# Shaping a nanobody against holo-[acyl-carrier-protein] synthase

Our target is holo-[acyl-carrier-protein] synthase from Borrelia turicatae: MTKSIGCDIIKVTRFNSFLQNRKKLERFFTQREIENSAMKGKGVLESLAGKFSAKESLIKALSPLINIKIKYSLKDIEIISLPKGNIIFQLHNDIKTLINQMNLKLYLTISHEREYAIAFVIVEN

Our starting binder is a nanobody: QLQLVESGGGLVQAGGSMRLSCAASRNINFYIMGWHRQAPGKQRELVAKIVIVVWFYADSVKGRFTISRDNTKNTVYLQMNSLKVEDTAVYYCAAAYILGDDSYWGQGTQVTVSS

Predicted complex (target, then binder):
Amino acid sequence: MTKSIGCDIIKVTRFNSFLQNRKKLERFFTQREIENSAMKGKGVLESLAGKFSAKESLIKALSPLINIKIKYSLKDIEIISLPKGNIIFQLHNDIKTLINQMNLKLYLTISHEREYAIAFVIVEN
Amino acid sequence: QLQLVESGGGLVQAGGSMRLSCAASRNINFYIMGWHRQAPGKQRELVAKIVIVVWFYADSVKGRFTISRDNTKNTVYLQMNSLKVEDTAVYYCAAAYILGDDSYWGQGTQVTVSS
Repeated sequence: MTKSIGCDIIKVTRFNSFLQNRKKLERFFTQREIENSAMKGKGVLESLAGKFSAKESLIKALSPLINIKIKYSLKDIEIISLPKGNIIFQLHNDIKTLINQMNLKLYLTISHEREYAIAFVIVEN
Repeated sequence: QLQLVESGGGLVQAGGSMRLSCAASRNINFYIMGWHRQAPGKQRELVAKIVIVVWFYADSVKGRFTISRDNTKNTVYLQMNSLKVEDTAVYYCAAAYILGDDSYWGQGTQVTVSS
């Protein structure tokens, strides 16, 4: 049963200041996420924007379901690319525990077009 | 608009080391910088590149070659260790603009590894 939906759109150039700055990138992305995006070559900024949009979309989708403010990092919401090209969340720490306790299922899609990236999240139980 | 000038090539014995340099005419922050090589009668191949803060290497050079950059000099380097005769080629510096279609190549520098 669908419990919530979240969406976020972001301008790709927001990540221009992160180029060549590992410390800035590591504030928001895991090493695995950074490496996956770098593998896209010229698509690296779109890929990073998409991952960021996905993290924000999940937070928006969870907001109406949760009355408790939990402490989290955006690195706790990790985007994983699977071999067939599909993408999923891999959650860590308190947000993982919360999702498991509420028996929630997460569905994610990301799209981008040069200037913008967008993500959609559906939350079910 | 971006000019790339390679230097550092020459003759070296197998097992030796050599460092190539690529000086760019302006800031390279928005470019994917890399080294390619072309041996006689073969297609040009990627050797190494830097995308944001991640380094990529061809399998044939992994562990022997290191790409690096000096932001204060707008220069990219290729440190080549444990050189083999098979590494003999013309080495080209390349820059690909992340935010557009522009790409640039240097003139190339010859590396010759003797047995």

The site on the target is mostly helical. L19, L25, I34, A38, M39, V44 and L45 offer hydrophobic surface, N16, Q20, R22 and E35 add polar groups, and a loop contributes G41 and K42.

The nanobody, numbered sequentially rather than by an antibody scheme, uses all three binding loops. CDR1 meets the region around target L19 and the K42 loop, CDR2 lays hydrophobic side chains against the helices, and CDR3 holds target K42 through backbone hydrogen bonds.

The structures and outcomes we will see are a model's predictions, plausible but untested by experiment. Each mutant is built on the best design so far and compared with it.

## I52L

We begin in CDR2, where I52 rests against target A38 and V44. Leucine here is computed to be probably unfavorable, so we keep isoleucine.

L52 reaches target L19, L25, V44 and L48 but leaves A38, and binder V51 loses target G41. Moving the side chain's branch point may shift how the loop sits. Touching more residues need not mean fitting better.

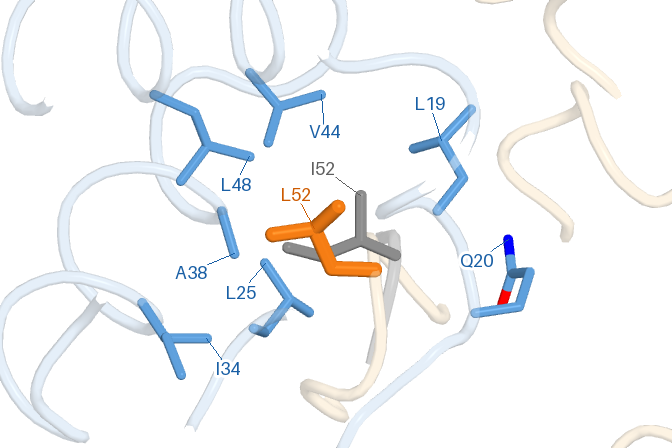
I52L, with the old side chain in gray, the new one in orange, and target residues including L19, L25, A38, V44 and L48 in blue. Only one of the repeated predictions is pictured each time, with dashes for its possible hydrogen bonds; a bond that most other predictions lack is treated as absent in the text.

## V54W

Binder V54 lies against target I34, E35 and A38, and this mutant puts tryptophan there. The swap is computed to be strongly unfavorable.

The model can no longer place the nanobody reliably. The likely reason is size, since a large indole ring has to fit where valine already meets the helix.

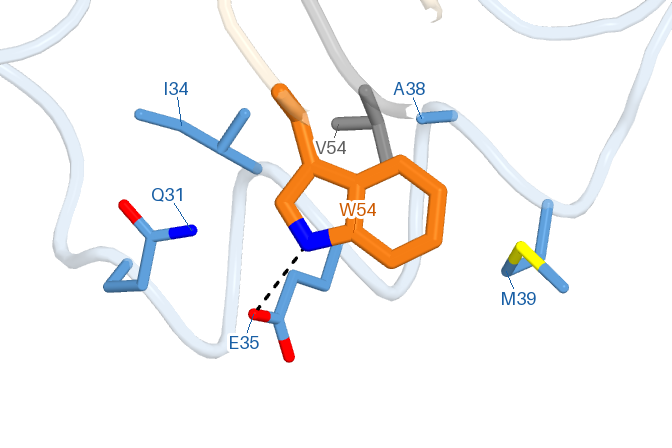
V54W beside target Q31, I34, E35, A38 and M39.

## I52Q

Now glutamine replaces binder I52, the partner of target A38 and V44. It is computed to be highly unfavorable, and isoleucine stays.

No dependable binding geometry emerges. Presumably an amide pays to shed its water here and finds no hydrogen-bond partner among these nonpolar side chains.

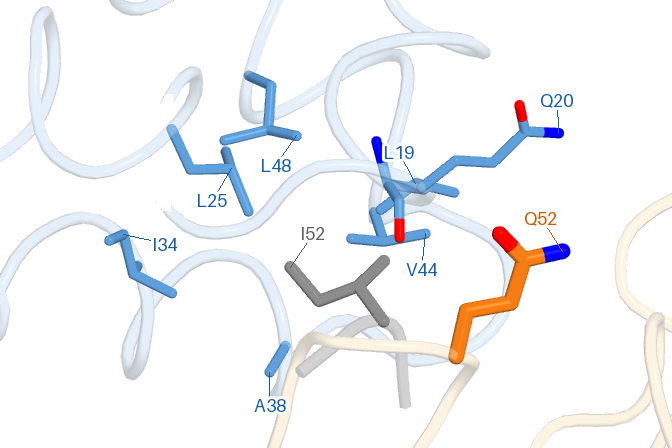
I52Q among target residues including L19, L25, A38 and V44.

## N29T+G100E

Both of these binder residues hydrogen-bond through their backbones, N29 to target Q20 and G100 to target K42. Changed together, to threonine and glutamate, they give a mutant computed to be very unfavorable.

Its placement is too uncertain to read contacts from. A long side chain at 100 or a branched one at 29 could disturb a loop, but we cannot separate the two.

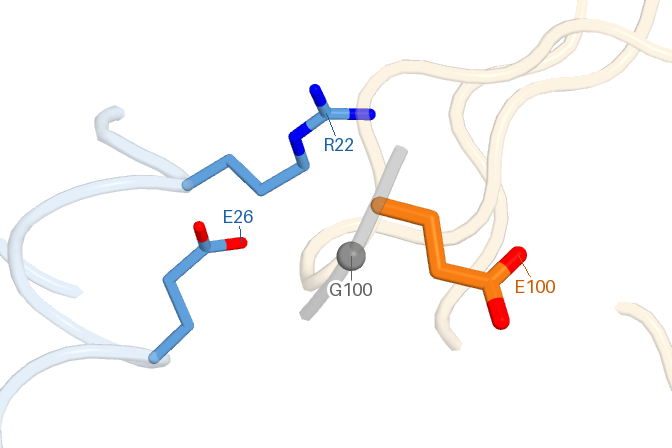
G100E near target R22 and E26, with the old binder laid onto the new pose.

## V53E

Binder V53 touches target Q20, R22 and L25, and its backbone hydrogen-bonds to R22. What does glutamate do here? It is computed to be severely unfavorable, and we set it aside.

The model settles on no convincing complex. An acid might seem a natural partner for target R22, and the contacts do not explain the result.

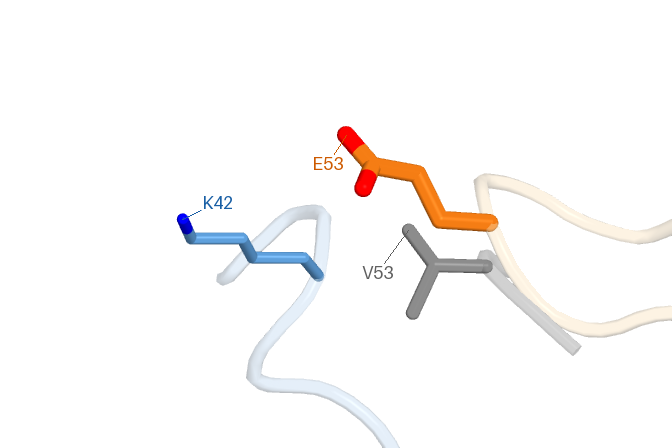
V53E near target K42, with the old binder superimposed on the new pose.

## A96E

In CDR3, A96 makes no steady contact with the target. The swap to glutamate is computed to be favorable, and this mutant becomes the best design so far.

E96 now lies against target K42, while binder Y97 loses its backbone hydrogen bond to that lysine. Longer reach and complementary charge plausibly account for the gain, although no salt bridge appears.

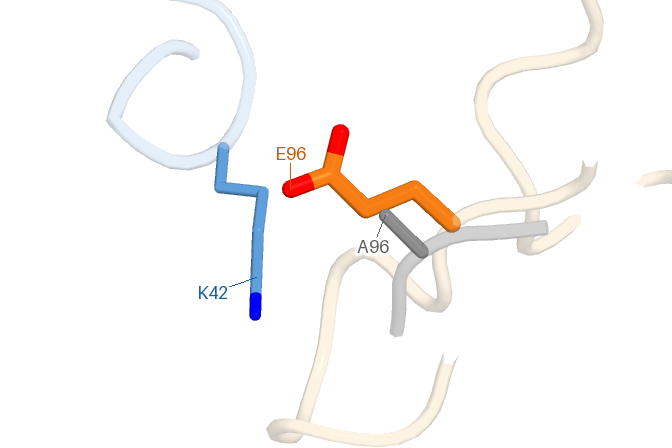
A96E beside target K42.

## F30L+V51I

With E96 in place, binder F30 contacts target L19, and binder V51 sits against target A38 and V44. Leucine at 30 with isoleucine at 51 is computed to be strongly unfavorable, so neither is kept.

Both swaps look conservative, yet the nanobody has no well-defined position afterward. Crowding at 51 is one possibility, but this pair cannot tell us which swap is responsible.

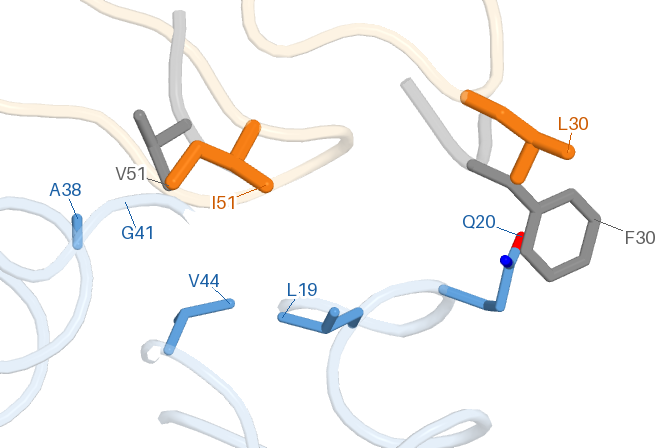
F30L+V51I with target L19, Q20, A38, G41 and V44.

## G100R

Here arginine replaces binder G100, whose backbone hydrogen-bonds to target K42. The change is computed to be unfavorable, and glycine remains.

R100 loses that bond and only grazes target K42 and R114. Elsewhere, binder I52 gains target A38 and binder R69 hydrogen-bonds to target Q20, apparently without compensating. A long, positive side chain probably suits these two positive neighbors poorly.

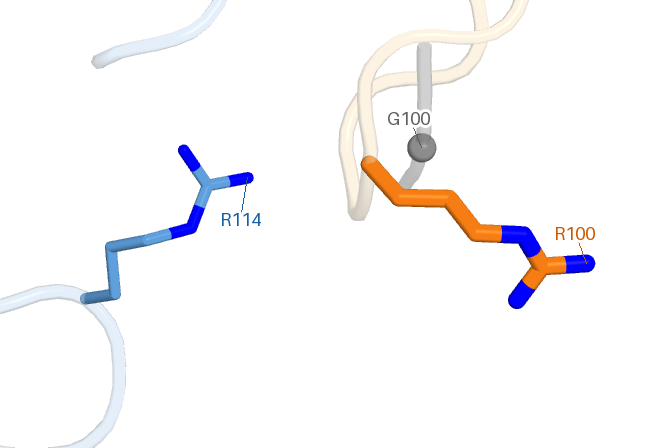
G100R beside target R114.

## F30I

Next, binder F30, which leans on target L19, becomes isoleucine. This one is computed to be neutral and is not carried forward.

I30 still meets target L19, while binder R69 gains a hydrogen bond to target Q20 and binder V54 loses target I34. The aromatic ring seems dispensable.

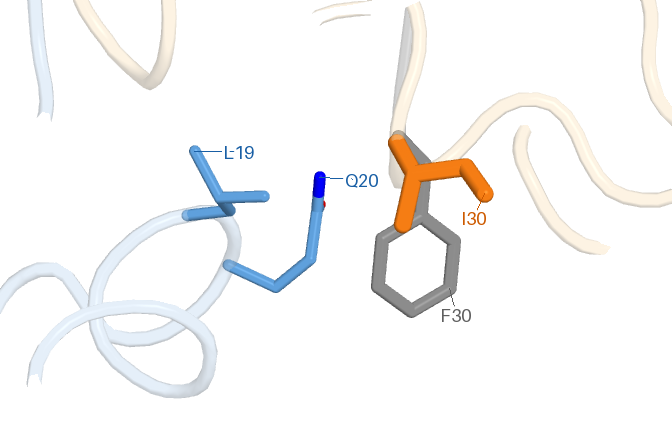
F30I beside target L19 and Q20.

## I98V

Binder I98 contacts target L19 and L45, and valine shortens it by one carbon. The effect is computed to be about neutral, so I98 stays.

V98 only skims target L19, K42 and L45. Binder I52 picks up target A38 and binder R69 hydrogen-bonds to target Q20, which may offset the looser packing.

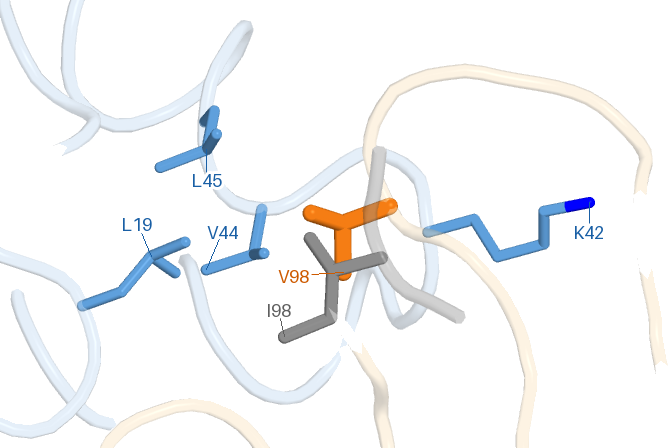
I98V with target L19, K42, V44 and L45.

## V53Y

In the best design so far, binder V53 rests against target R22 alone. Tyrosine in its place is computed to be favorable, and we carry it forward with E96.

Y53 spreads across target R22, L25 and I34 and hydrogen-bonds to target E26. Binder I52 and V54 give up target V44 and I34, respectively. The trade likely pays because a ring tipped with a hydroxyl can serve both the nonpolar and the polar parts of this surface.

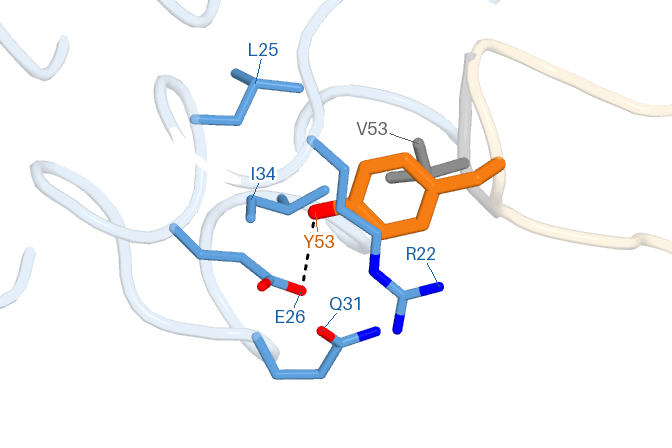
V53Y among target R22, L25, E26, Q31 and I34.

## Y97S

Binder Y97 now only brushes target K42. Cutting it down to serine is computed to be neutral, and we retain tyrosine.

S97 is just as marginal a contact, while binder V54 regains target I34 and binder I98 reaches target V44. The ring at 97 appears to contribute little.

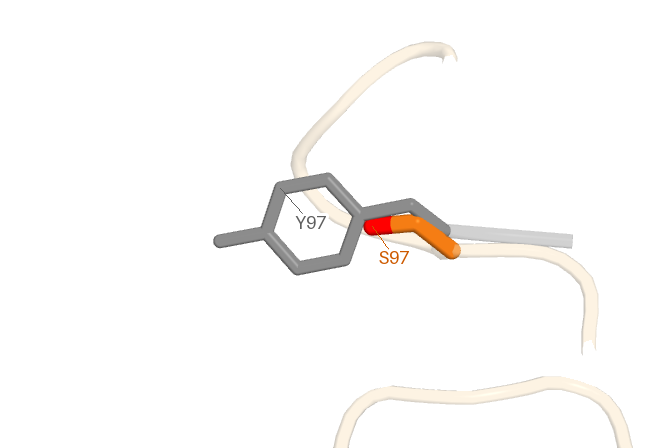
Y97S, with no target residue close enough to be drawn.

## V51M

This mutant puts methionine at binder V51, against target A38 and V44. It is computed to be highly unfavorable, so valine stays.

We get no trustworthy arrangement of the two proteins. Methionine is hydrophobic too, so its length is the likelier problem. A tight space here would also fit the result for F30L+V51I.

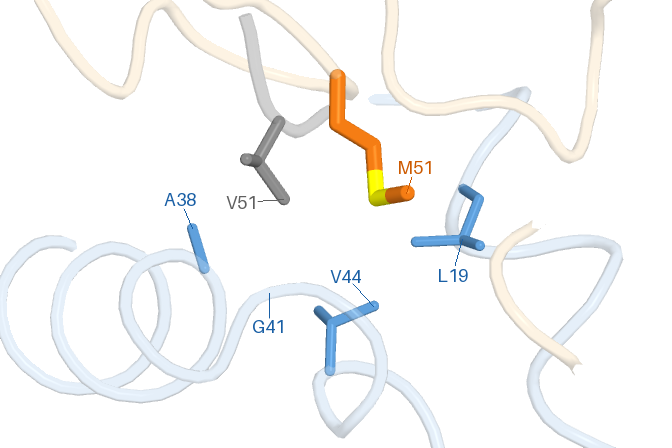
V51M with target L19, A38, G41 and V44.

## Y97S+G100S

Two serines now enter CDR3, replacing Y97, which lightly touches target K42, and G100, whose backbone bonds to it. Together they are computed to be neutral, and neither is adopted.

S97 stays peripheral and S100 preserves the backbone bond, suggesting that a small residue other than glycine can serve. Binder I52 gains target L25 and V44, and binder Y53 trades target I34 for a hydrogen bond to the backbone of target Q20. Binder D101 loses its salt bridge to target K42.

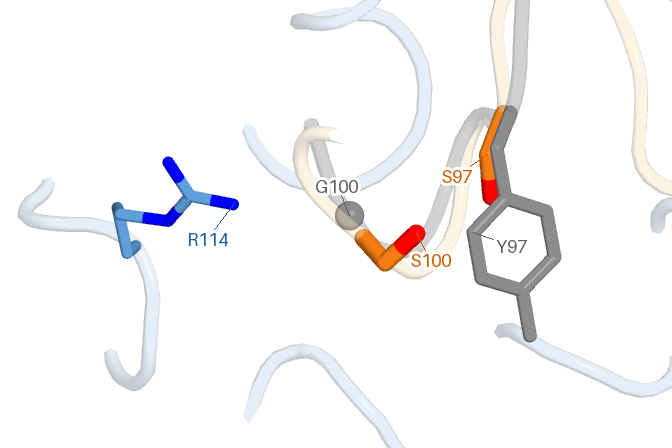
Y97S+G100S with target R114.

## F30A+D101P

At this point binder F30 lies against target L19 and Q20, and binder D101 forms a salt bridge with target K42. Alanine at 30 with proline at 101 is computed to be slightly favorable, and both join the best design so far.

A30 hardly reaches target L19, and P101 hardly reaches target K42. However, binder I52 recovers target V44, and binder Y53 hydrogen-bonds to the backbone of target L19 while leaving I34. Proline may stiffen CDR3, or alanine may let CDR2 settle differently, but neither swap can take the credit alone.

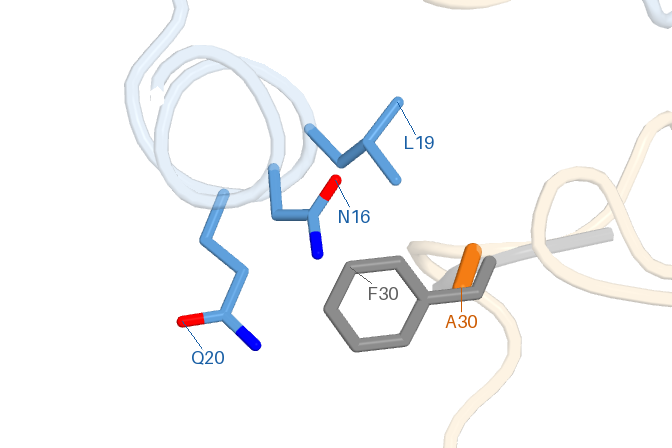
F30A with target N16, L19 and Q20.

## Y53D

Binder Y53 now contacts target R22 and L25 and hydrogen-bonds to the target backbone at L19 and R22. Aspartate here is computed to be neutral, so we stay with tyrosine.

D53 forms a salt bridge with target R22. Binder N29 adds hydrogen bonds to target Q20 and R22, and binder I52 also meets that arginine. These gains seem to replace what the ring provided. Recall V53E: negative charge alone is unlikely to explain that result, though side-chain length or the different background might.

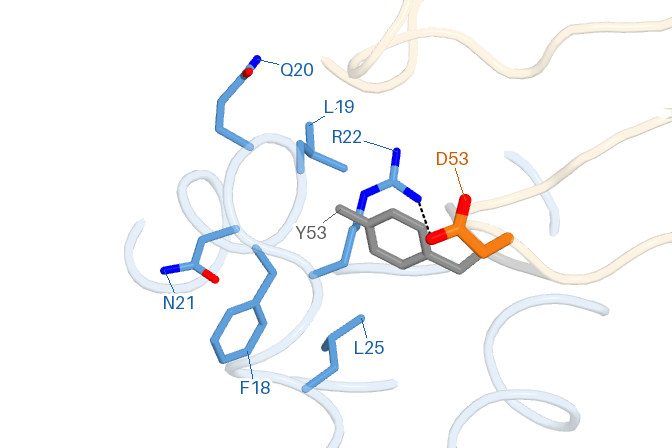
Y53D among target residues including L19, Q20, R22 and L25.

## V54T

Threonine puts a hydroxyl in place of one methyl of binder V54, which faces target I34, E35 and A38. The swap is computed to be essentially neutral, and valine is kept.

T54 holds target E35 and A38 but not I34. Binder I52 gains target L19, and binder Y97 loses the backbone bond it had recovered with target K42. Set beside V54W, this suggests that size matters more here than strict hydrophobicity.

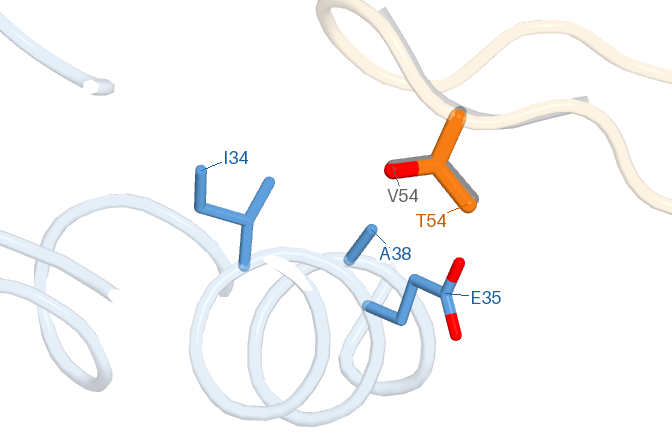
V54T beside target I34, E35 and A38.

## Y97S with A30 and P101 in place

We revisit serine at binder Y97, whose backbone now hydrogen-bonds to target K42. In this setting the swap is again computed to be neutral, and Y97 remains.

S97 makes only glancing contact with that lysine. Binder Y53 shifts from target L19 and L25 toward I34 and a hydrogen bond with E26, and binder I52 loses target V44. The gains and losses may simply balance.

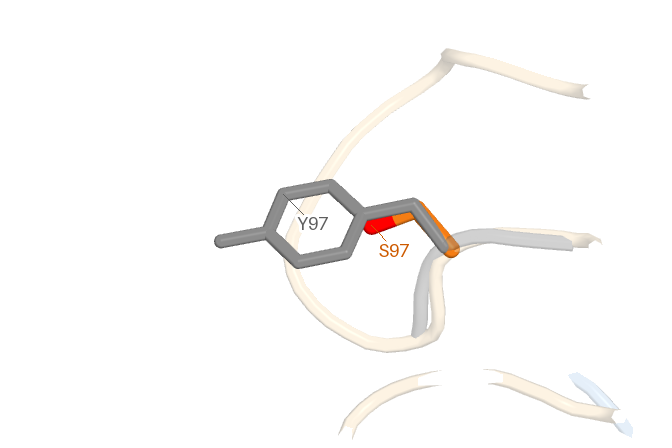
Y97S, with no target residue near enough to show.

## The resulting design

The best design overall carries F30A+V53Y+A96E+D101P: QLQLVESGGGLVQAGGSMRLSCAASRNINAYIMGWHRQAPGKQRELVAKIVIYVWFYADSVKGRFTISRDNTKNTVYLQMNSLKVEDTAVYYCAAEYILGPDSYWGQGTQVTVSS

Relative to the start, this combination is computed to be strongly favorable, and its interface is predicted with confidence.

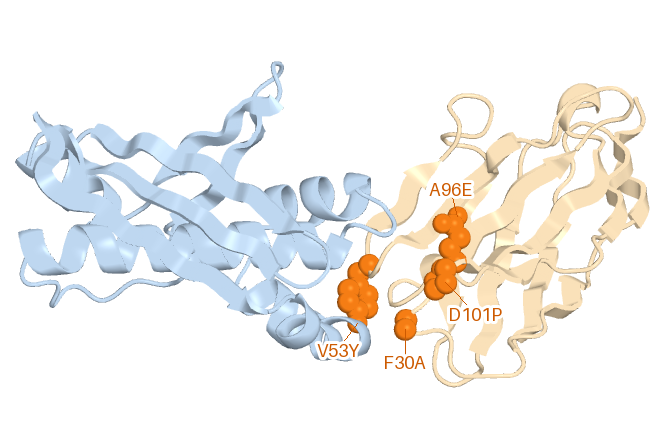
The whole final complex, with the target in pale blue, the binder in pale orange and the side chains that differ from the start as orange spheres.

## What this target wants from a binder

The predictions favor a closely fitted CDR2 on the target's helices. That means valine at binder 51 against target A38 and V44, isoleucine at 52, and a compact valine or threonine at 54. Binder F56 covers target A38 and M39, though no mutant tests it. Binder position 53 has more freedom: tyrosine combines packing with hydrogen bonds, and aspartate paired with target R22 does about as well in the final background.

Around target K42, the predictions favor glutamate at binder 96 and a small residue at 100 that preserves the backbone hydrogen bond. Binder I32 and the backbone of Y97 also meet this lysine. Nearby, binder I98 covers target V44 and L45, and binder L99 covers target N16 and L19. The aromatic rings at binder 30 and 97 appear optional, and 98 accepts valine.

In the binder, the predictions argue against extra bulk at 51 or 54, glutamine and probably leucine at 52, and long, charged side chains at 100. Glutamate at 53 is also disfavored, at least in the starting background.